Side-chain swaps in a minibinder for an XRE-family regulator

The target is a DNA-binding transcriptional regulator with an XRE-family HTH domain, from Alphaproteobacteria.

Target sequence: MNEMVTIPKDEYLRLKAIEEDMADLTSAADILSRIKAGTEELIPSAVVDRLLAGDPPLSVWREHRRLSQAELARQSGVNRIQIIDIEAGRKTGSAATLKKLATALQVDMDDLFDDQDQ

Starting binder sequence: MSEELRRRGFSEEEAERAARELIERVRRAFRLSPRRRRVLLRLGLREFAAAGGDPELFAEALREAVRER

The two are predicted to dock like this:
Amino acid sequence: MNEMVTIPKDEYLRLKAIEEDMADLTSAADILSRIKAGTEELIPSAVVDRLLAGDPPLSVWREHRRLSQAELARQSGVNRIQIIDIEAGRKTGSAATLKKLATALQVDMDDLFDDQDQ
Amino acid sequence: MSEELRRRGFSEEEAERAARELIERVRRAFRLSPRRRRVLLRLGLREFAAAGGDPELFAEALREAVRER
Repeated sequence: MNEMVTIPKDEYLRLKAIEEDMADLTSAADILSRIKAGTEELIPSAVVDRLLAGDPPLSVWREHRRLSQAELARQSGVNRIQIIDIEAGRKTGSAATLKKLATALQVDMDDLFDDQDQ
Repeated sequence: MSEELRRRGFSEEEAERAARELIERVRRAFRLSPRRRRVLLRLGLREFAAAGGDPELFAEALREAVRER
């Protein structure tokens, strides 16, 4: 006899939404703490607006740092062709690649994810 | 919620408009994938604080947006 317990899809989605909401609240608390400590970089509205518009995150942050693709390649150690491909949406970039780019751009690796997979 | 903005010399009308803009920006972020939403909410808090807003007001707007899902 199979006594497997299943969770209805709507309940599964509700639980995932709760988990996501908790992560969002934790992130806000972390950022608030850093702002109070005086360690947060100013983020202009244009950067947020471009990301909301769906512009490729790598391009947004690279241009915010006023770096050419060639300059970013030199600073990150990532091949220039890879940077071009990631910005064009032809390539996702490995976690290792995104970490190198994030370090050079002084952002979190999550800031560079173009989350196509969910 | 507008008390902090009044202390900074904002008119009542400016304070109300700023609050509505904040809520709308938070709600727009909630339409995105969870990862991109978290990124933009974090960046929006930094942007709001950089403009002189009280970060607790942004956190409250986030809680309100969560409640309205």

All structures and binding outcomes here are computer predictions, and none comes from an experiment.

Q: What does V66Q+R67A, in binder helix 4, do to the starting baseline?

A: The design ranks far worse. V66 lies against target D21, while R67 has no regular partner. No reliable complex is predicted afterward, so the contacts cannot say which swap is responsible.

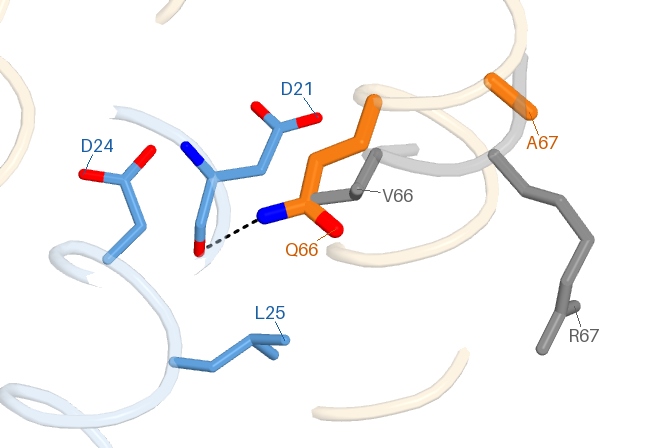
V66Q+R67A near target D21, D24 and L25, with old side chains gray, new ones orange and target residues blue. Only one of the repeated predictions is pictured each time, with dashes for its possible hydrogen bonds; the text counts only contacts that most of the models share.

Q: How does R42L+R69Y, in helix 3 and at the binder's tail, compare?

A: Predicted affinity decreases sharply, and the placement becomes uncertain. R42 forms a salt bridge with target D111, though it also sits near positive target R34, and R69 bridges to target D21. Losing both charges may matter against this acidic surface.

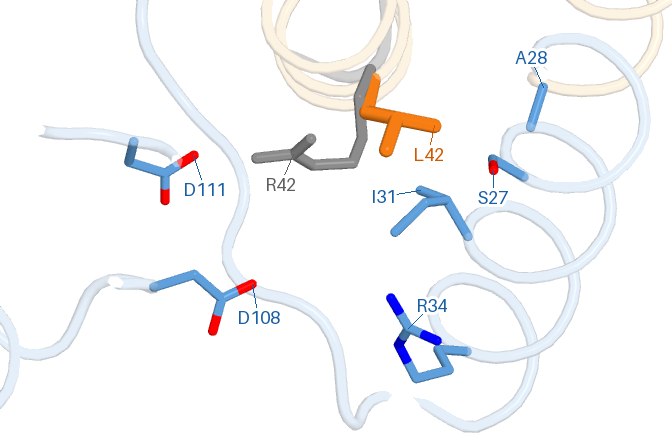
R42L with target S27, I31, R34 and D111.

Q: What about L43M+E47H, both in helix 3?

A: It ranks far worse, with no dependable binding arrangement. In the baseline, L43 rests on target W61, and E47 on target S45 and V48. Flexible methionine or the histidine ring may fit this patch poorly.

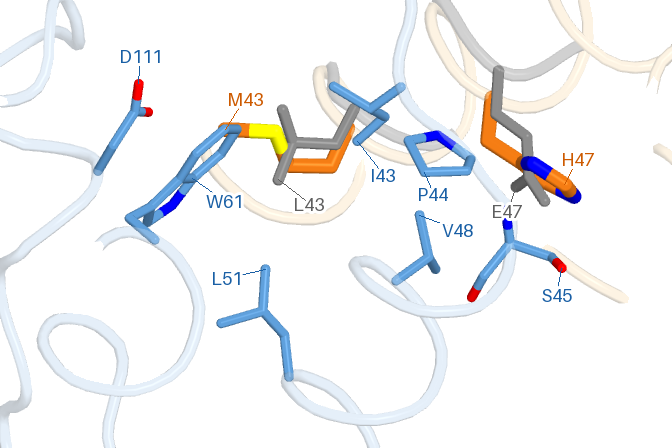
L43M+E47H with target S45, V48 and W61.

Q: What follows from R37K+R69V, in helix 3 and the tail?

A: The pair is predicted to impair binding severely, leaving the complex unresolved. R37 pairs with target E20 and D24, and R69 with target D21. Lysine keeps the charge but offers less reach and fewer hydrogen bonds, while valine cannot form a salt bridge.

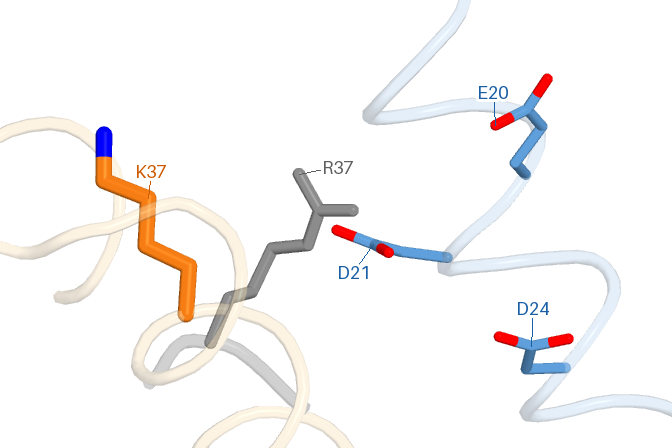
R37K with target E20, D21 and D24.

Q: How does R35A+E47R fare in helix 3?

A: The design ranks worse. Alanine gives up R35's salt bridges to target D110 and D115 and its contact with target F113. R47 stays against target S45 and V48 and adds a bridge to target D49. The binder shifts, drawing its V39 away from target D110 and D111, so the new pairing apparently fails to repay the losses.

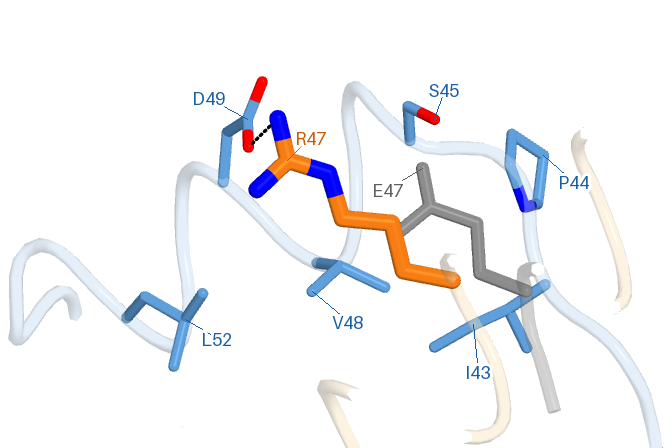
E47R with target S45, V48 and D49.

Q: What happens with R27A+R63A, in helices 2 and 4?

A: Predicted affinity falls steeply, and no trustworthy complex emerges. R27 has no lasting partner and R63 only grazes target L25, so direct contacts do not explain the result.

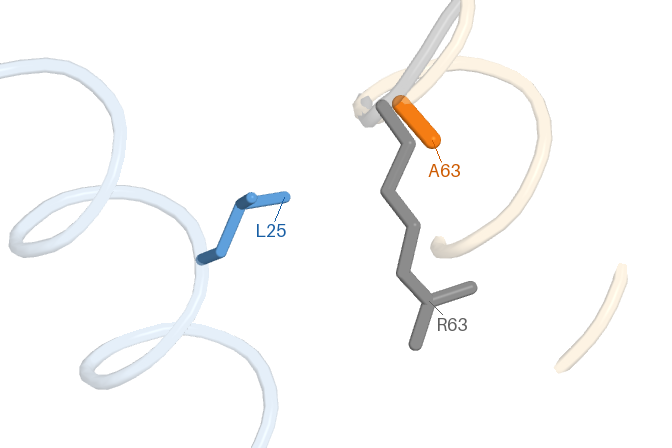
R63A beside target L25.

Q: What does A59V+V66Q do in helix 4?

A: It ranks better and becomes the baseline. V59 reaches target L32, a hydrophobic contact that alanine lacked. Q66 hydrogen-bonds to the backbone of target D21 and also touches target L25. Either could help. Since V66Q also appeared in the first design, its partner swap evidently matters.

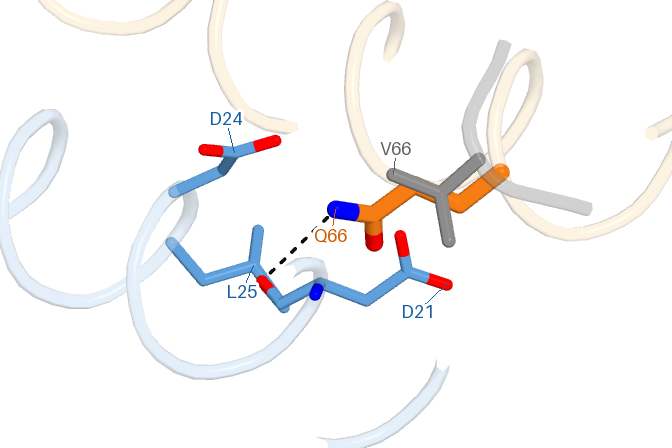
V66Q with target D21, D24 and L25.

Q: With those swaps in place, how does L43M+R46S in helix 3 compare?

A: It is predicted to impair binding heavily, and the binder has no clear position. L43 meets target W61. R46 lies along target I31 and I43, bridges to target E40 and hydrogen-bonds to the backbone of target E41. Serine is probably too short for these jobs, though L43M, now in another poor design, is also suspect.

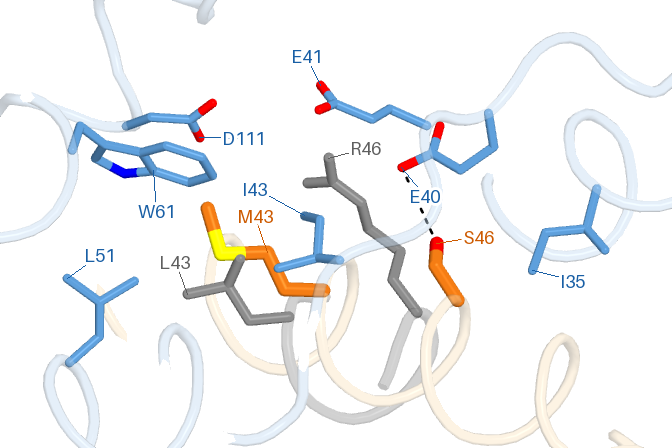
L43M+R46S with target E40, E41, I43 and W61.

Q: And L45A+E47K, on the same helix?

A: This design ranks far worse and yields no credible complex. L45 covers target A28, I31 and L32, a hydrophobic patch that alanine would likely leave underfilled. Lysine would remove E47's repulsion with target D49, but could also disturb its hydrogen bond to target S45.

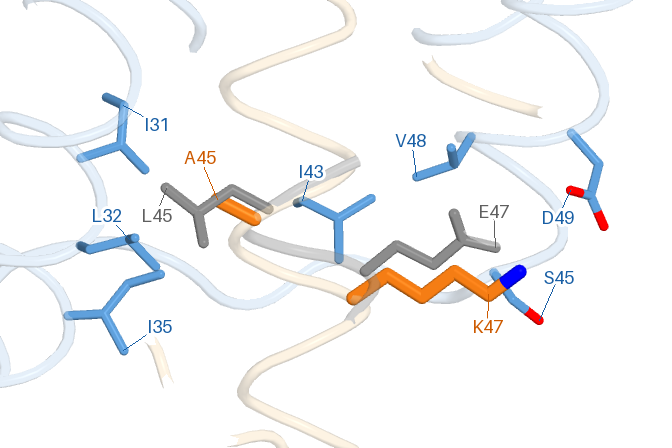
L45A+E47K with target I31, L32, S45 and D49.

Q: What comes of P34R+Q66A, in helices 3 and 4?

A: Predicted affinity decreases greatly. R34 in the binder gains salt bridges to target E20 and D24, but binder R38 loses its hold on target A23 and D24, perhaps through competition. A66 lacks glutamine's hydrogen bond and only brushes target D21 and L25.

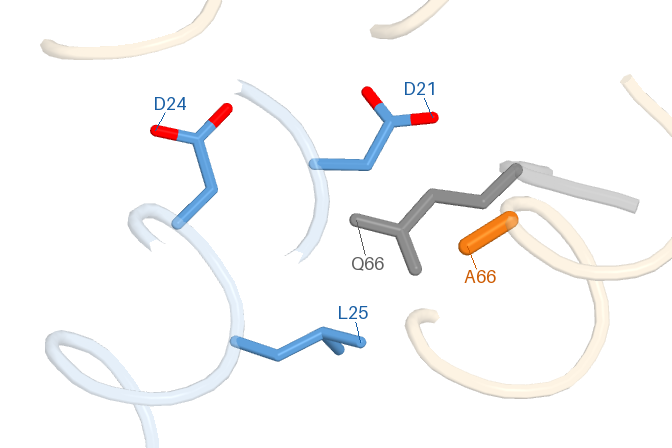
Q66A with target D21, D24 and L25.

Q: How does L32G+A50G, in a binder loop and helix 3, turn out?

A: It is predicted to improve binding, and both glycines join the baseline. Binder position 32 stays off the target, and G50 has less contact with target L42 than alanine did. Elsewhere, binder L43 reaches target I43 and binder L45 reaches target I35, while binder R42 loses target D111. The smaller residues may let the helix settle differently.

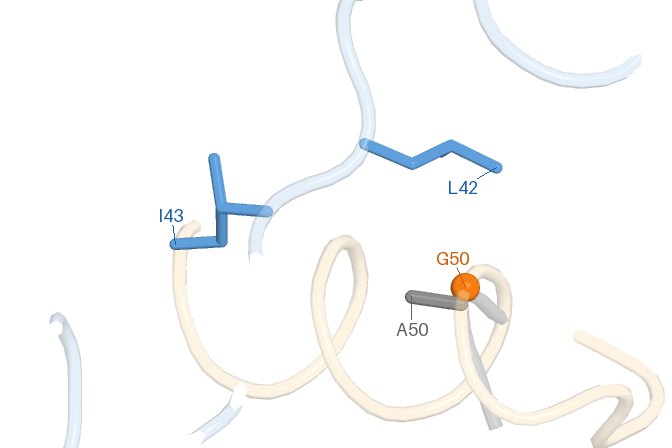
A50G with target L42 and I43.

Q: What is the effect of R37L+R38N in helix 3?

A: The design ranks far worse. Both arginines bridge to target D24, and R37 also to target E20. L37 hardly meets the target, and N38 touches target D24 without a charge to pair with it. This acidic stretch appears to favor positive partners.

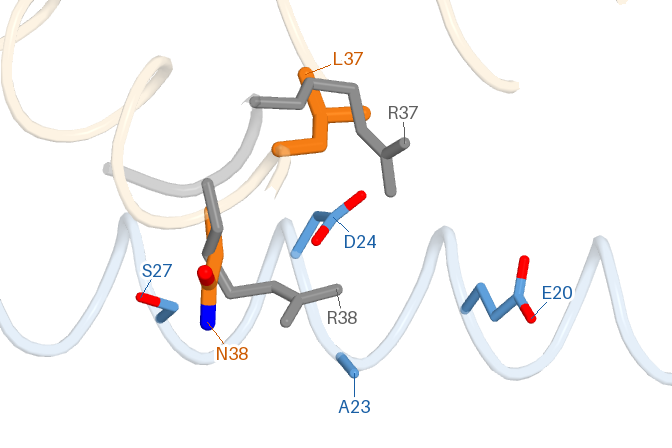
R37L+R38N with target E20, A23 and D24.

Q: What about R42L+R63A, in helices 3 and 4?

A: Predicted affinity increases, making this the baseline. L42 in the binder gives up arginine's hydrogen bond to target S27 but nestles against target S27, A28 and I31, a largely nonpolar site. A63 still touches target L25. Both swaps appeared in poor designs earlier, so their former partners, R69Y and R27A, or the different baseline may explain those results.

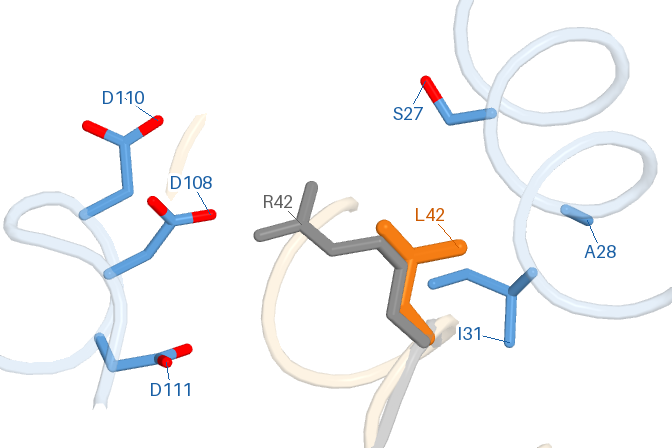
R42L with target S27, A28 and I31.

Q: How does R38G+A49I, in helix 3, compare?

A: It ranks far worse, with no settled placement. Glycine removes R38's salt bridge to target D24 and its hydrogen bond to the backbone of target E20, and may loosen the helix. A49 already touches target I35, so isoleucine could crowd that spot.

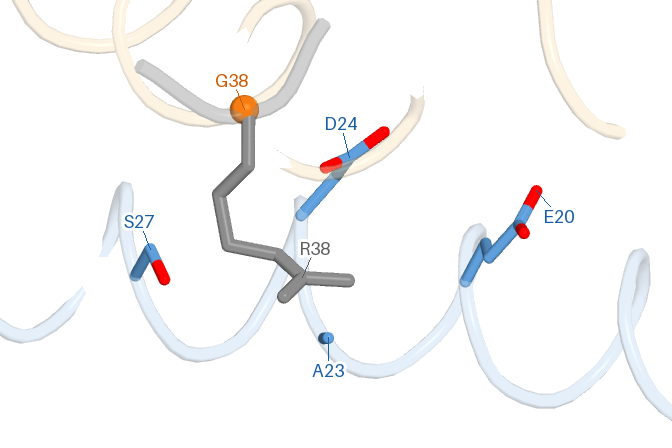
R38G with target E20, A23, D24 and S27.

Q: What does L42Y+R46K do in helix 3?

A: Predicted affinity is about unchanged, and the baseline stays. Y42 trades contact with target S27 and A28 for a hydrogen bond to target D111. K46 keeps target I31, E40 and I43 but loses target E41. Gains and losses may roughly cancel.

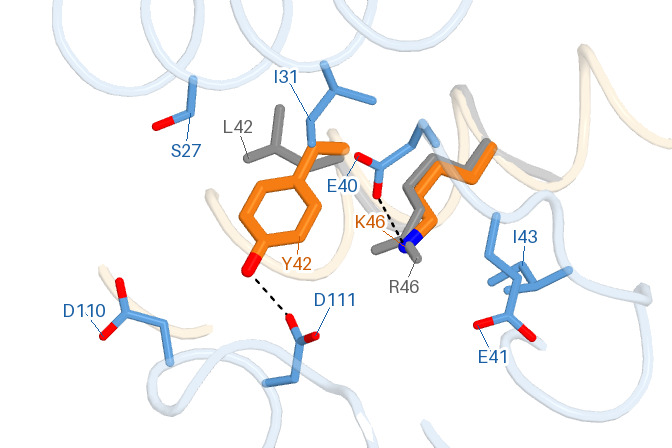
L42Y+R46K with target I31, E40, E41 and D111.

Q: What happens with G44W+Q66F, in helices 3 and 4?

A: These swaps are predicted to impair binding markedly. W44 adds contact with target V48 and L52. F66 touches target D21, D24 and L25 but loses the backbone hydrogen bond. Binder L45 and R46 also lose contacts, suggesting that the bulky rings disturb the fit nearby.

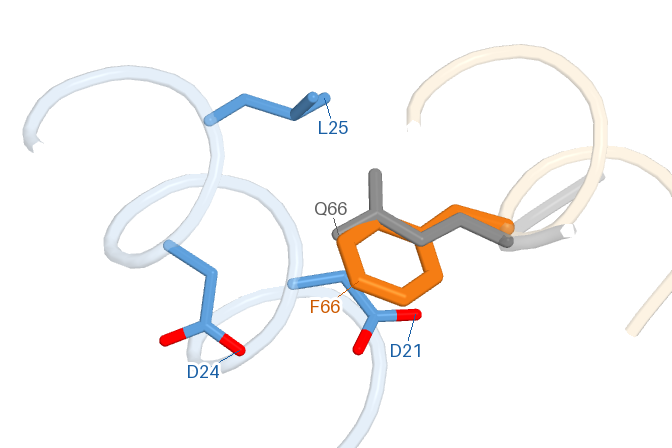
Q66F with target D21, D24 and L25.

Q: How does F30V+R69K, in helix 2 and the tail, fare?

A: It ranks about the same and is not kept. F30 only skims target L52 and D115, so valine's lack of contact probably costs little. K69 no longer touches target A17 but preserves the salt bridge to target D21.

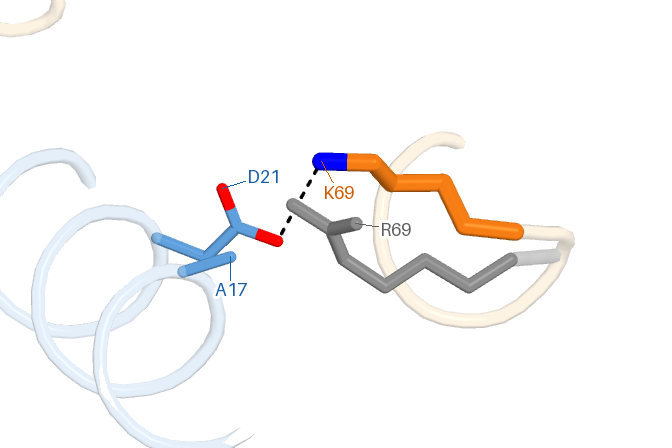
R69K with target A17 and D21.

Q: What follows from L45Y+Q66N, in helices 3 and 4?

A: Predicted affinity drops a long way, and the complex cannot be modelled reliably. Tyrosine may be too large for L45's place among target A28, I31 and I35. Asparagine, shorter than glutamine, may fall short of the backbone of target D21.

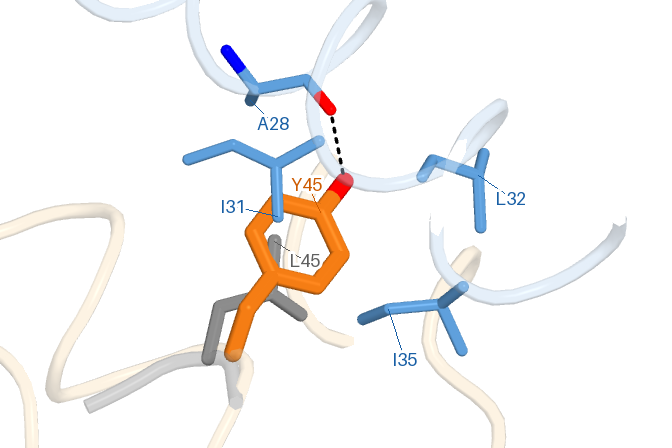
L45Y with target A28, I31, L32 and I35.

Q: What about L41T+R69M, in helix 3 and the tail?

A: The ranking is essentially level, so the baseline stands. T41 loses contact with target D24, and M69 with target A17 and D21, while binder R38 gains a bridge to target E20. The tail's salt bridge thus seems dispensable here, which weakens it as an explanation for the poor R69Y and R69V designs.

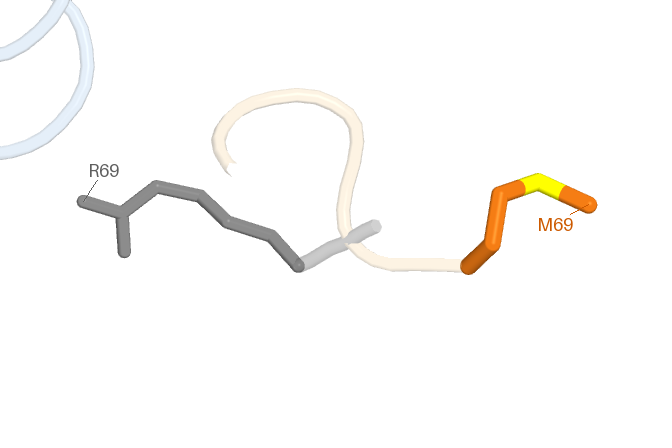
R69M, with the old binder laid onto the new pose and no target residue close enough to draw.

The best design carries L32G+R42L+A50G+A59V+R63A+V66Q. It ranks far better than the start, and its interface is predicted with confidence.

Final binder sequence: MSEELRRRGFSEEEAERAARELIERVRRAFRGSPRRRRVLLLLGLREFAGAGGDPELFVEALAEAQRER

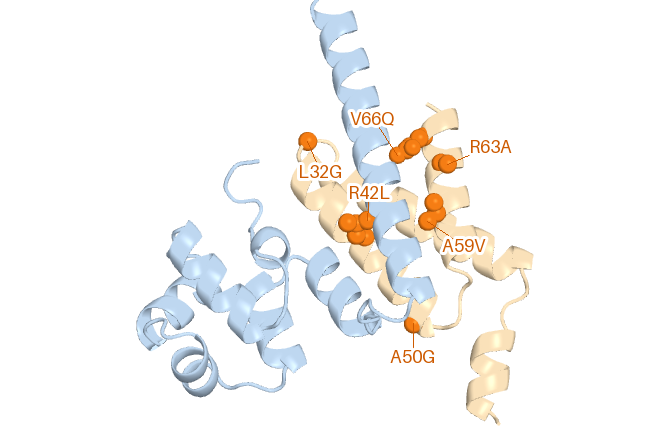
The final complex, with target pale blue, binder pale orange and side chains that differ from the start as orange spheres.

Every swap was tested in a pair, so preferences at single positions are inferences. The predictions favor a hydrophobic center, with binder L42, L45, A49 and V59 covering target A28, I31, L32 and I35, and binder L43 against target W61. Around it, they favor long positive side chains: binder R37 and R38 for target E20 and D24, and arginine or possibly lysine at binder 46 for target E40. Glutamine at binder 66 suits the backbone of target D21, and binder E47 beside target S45 and V48 outranks every design that replaces it.

Binder positions 30, 41 and 69 appear more tolerant. The predictions disfavor stripping arginine from binder 35, 37 or 38, shrinking or enlarging binder L45, and adding large rings at binder 44 and 66. Extra salt bridges or contacts do not appear to help when they come at the cost of existing ones.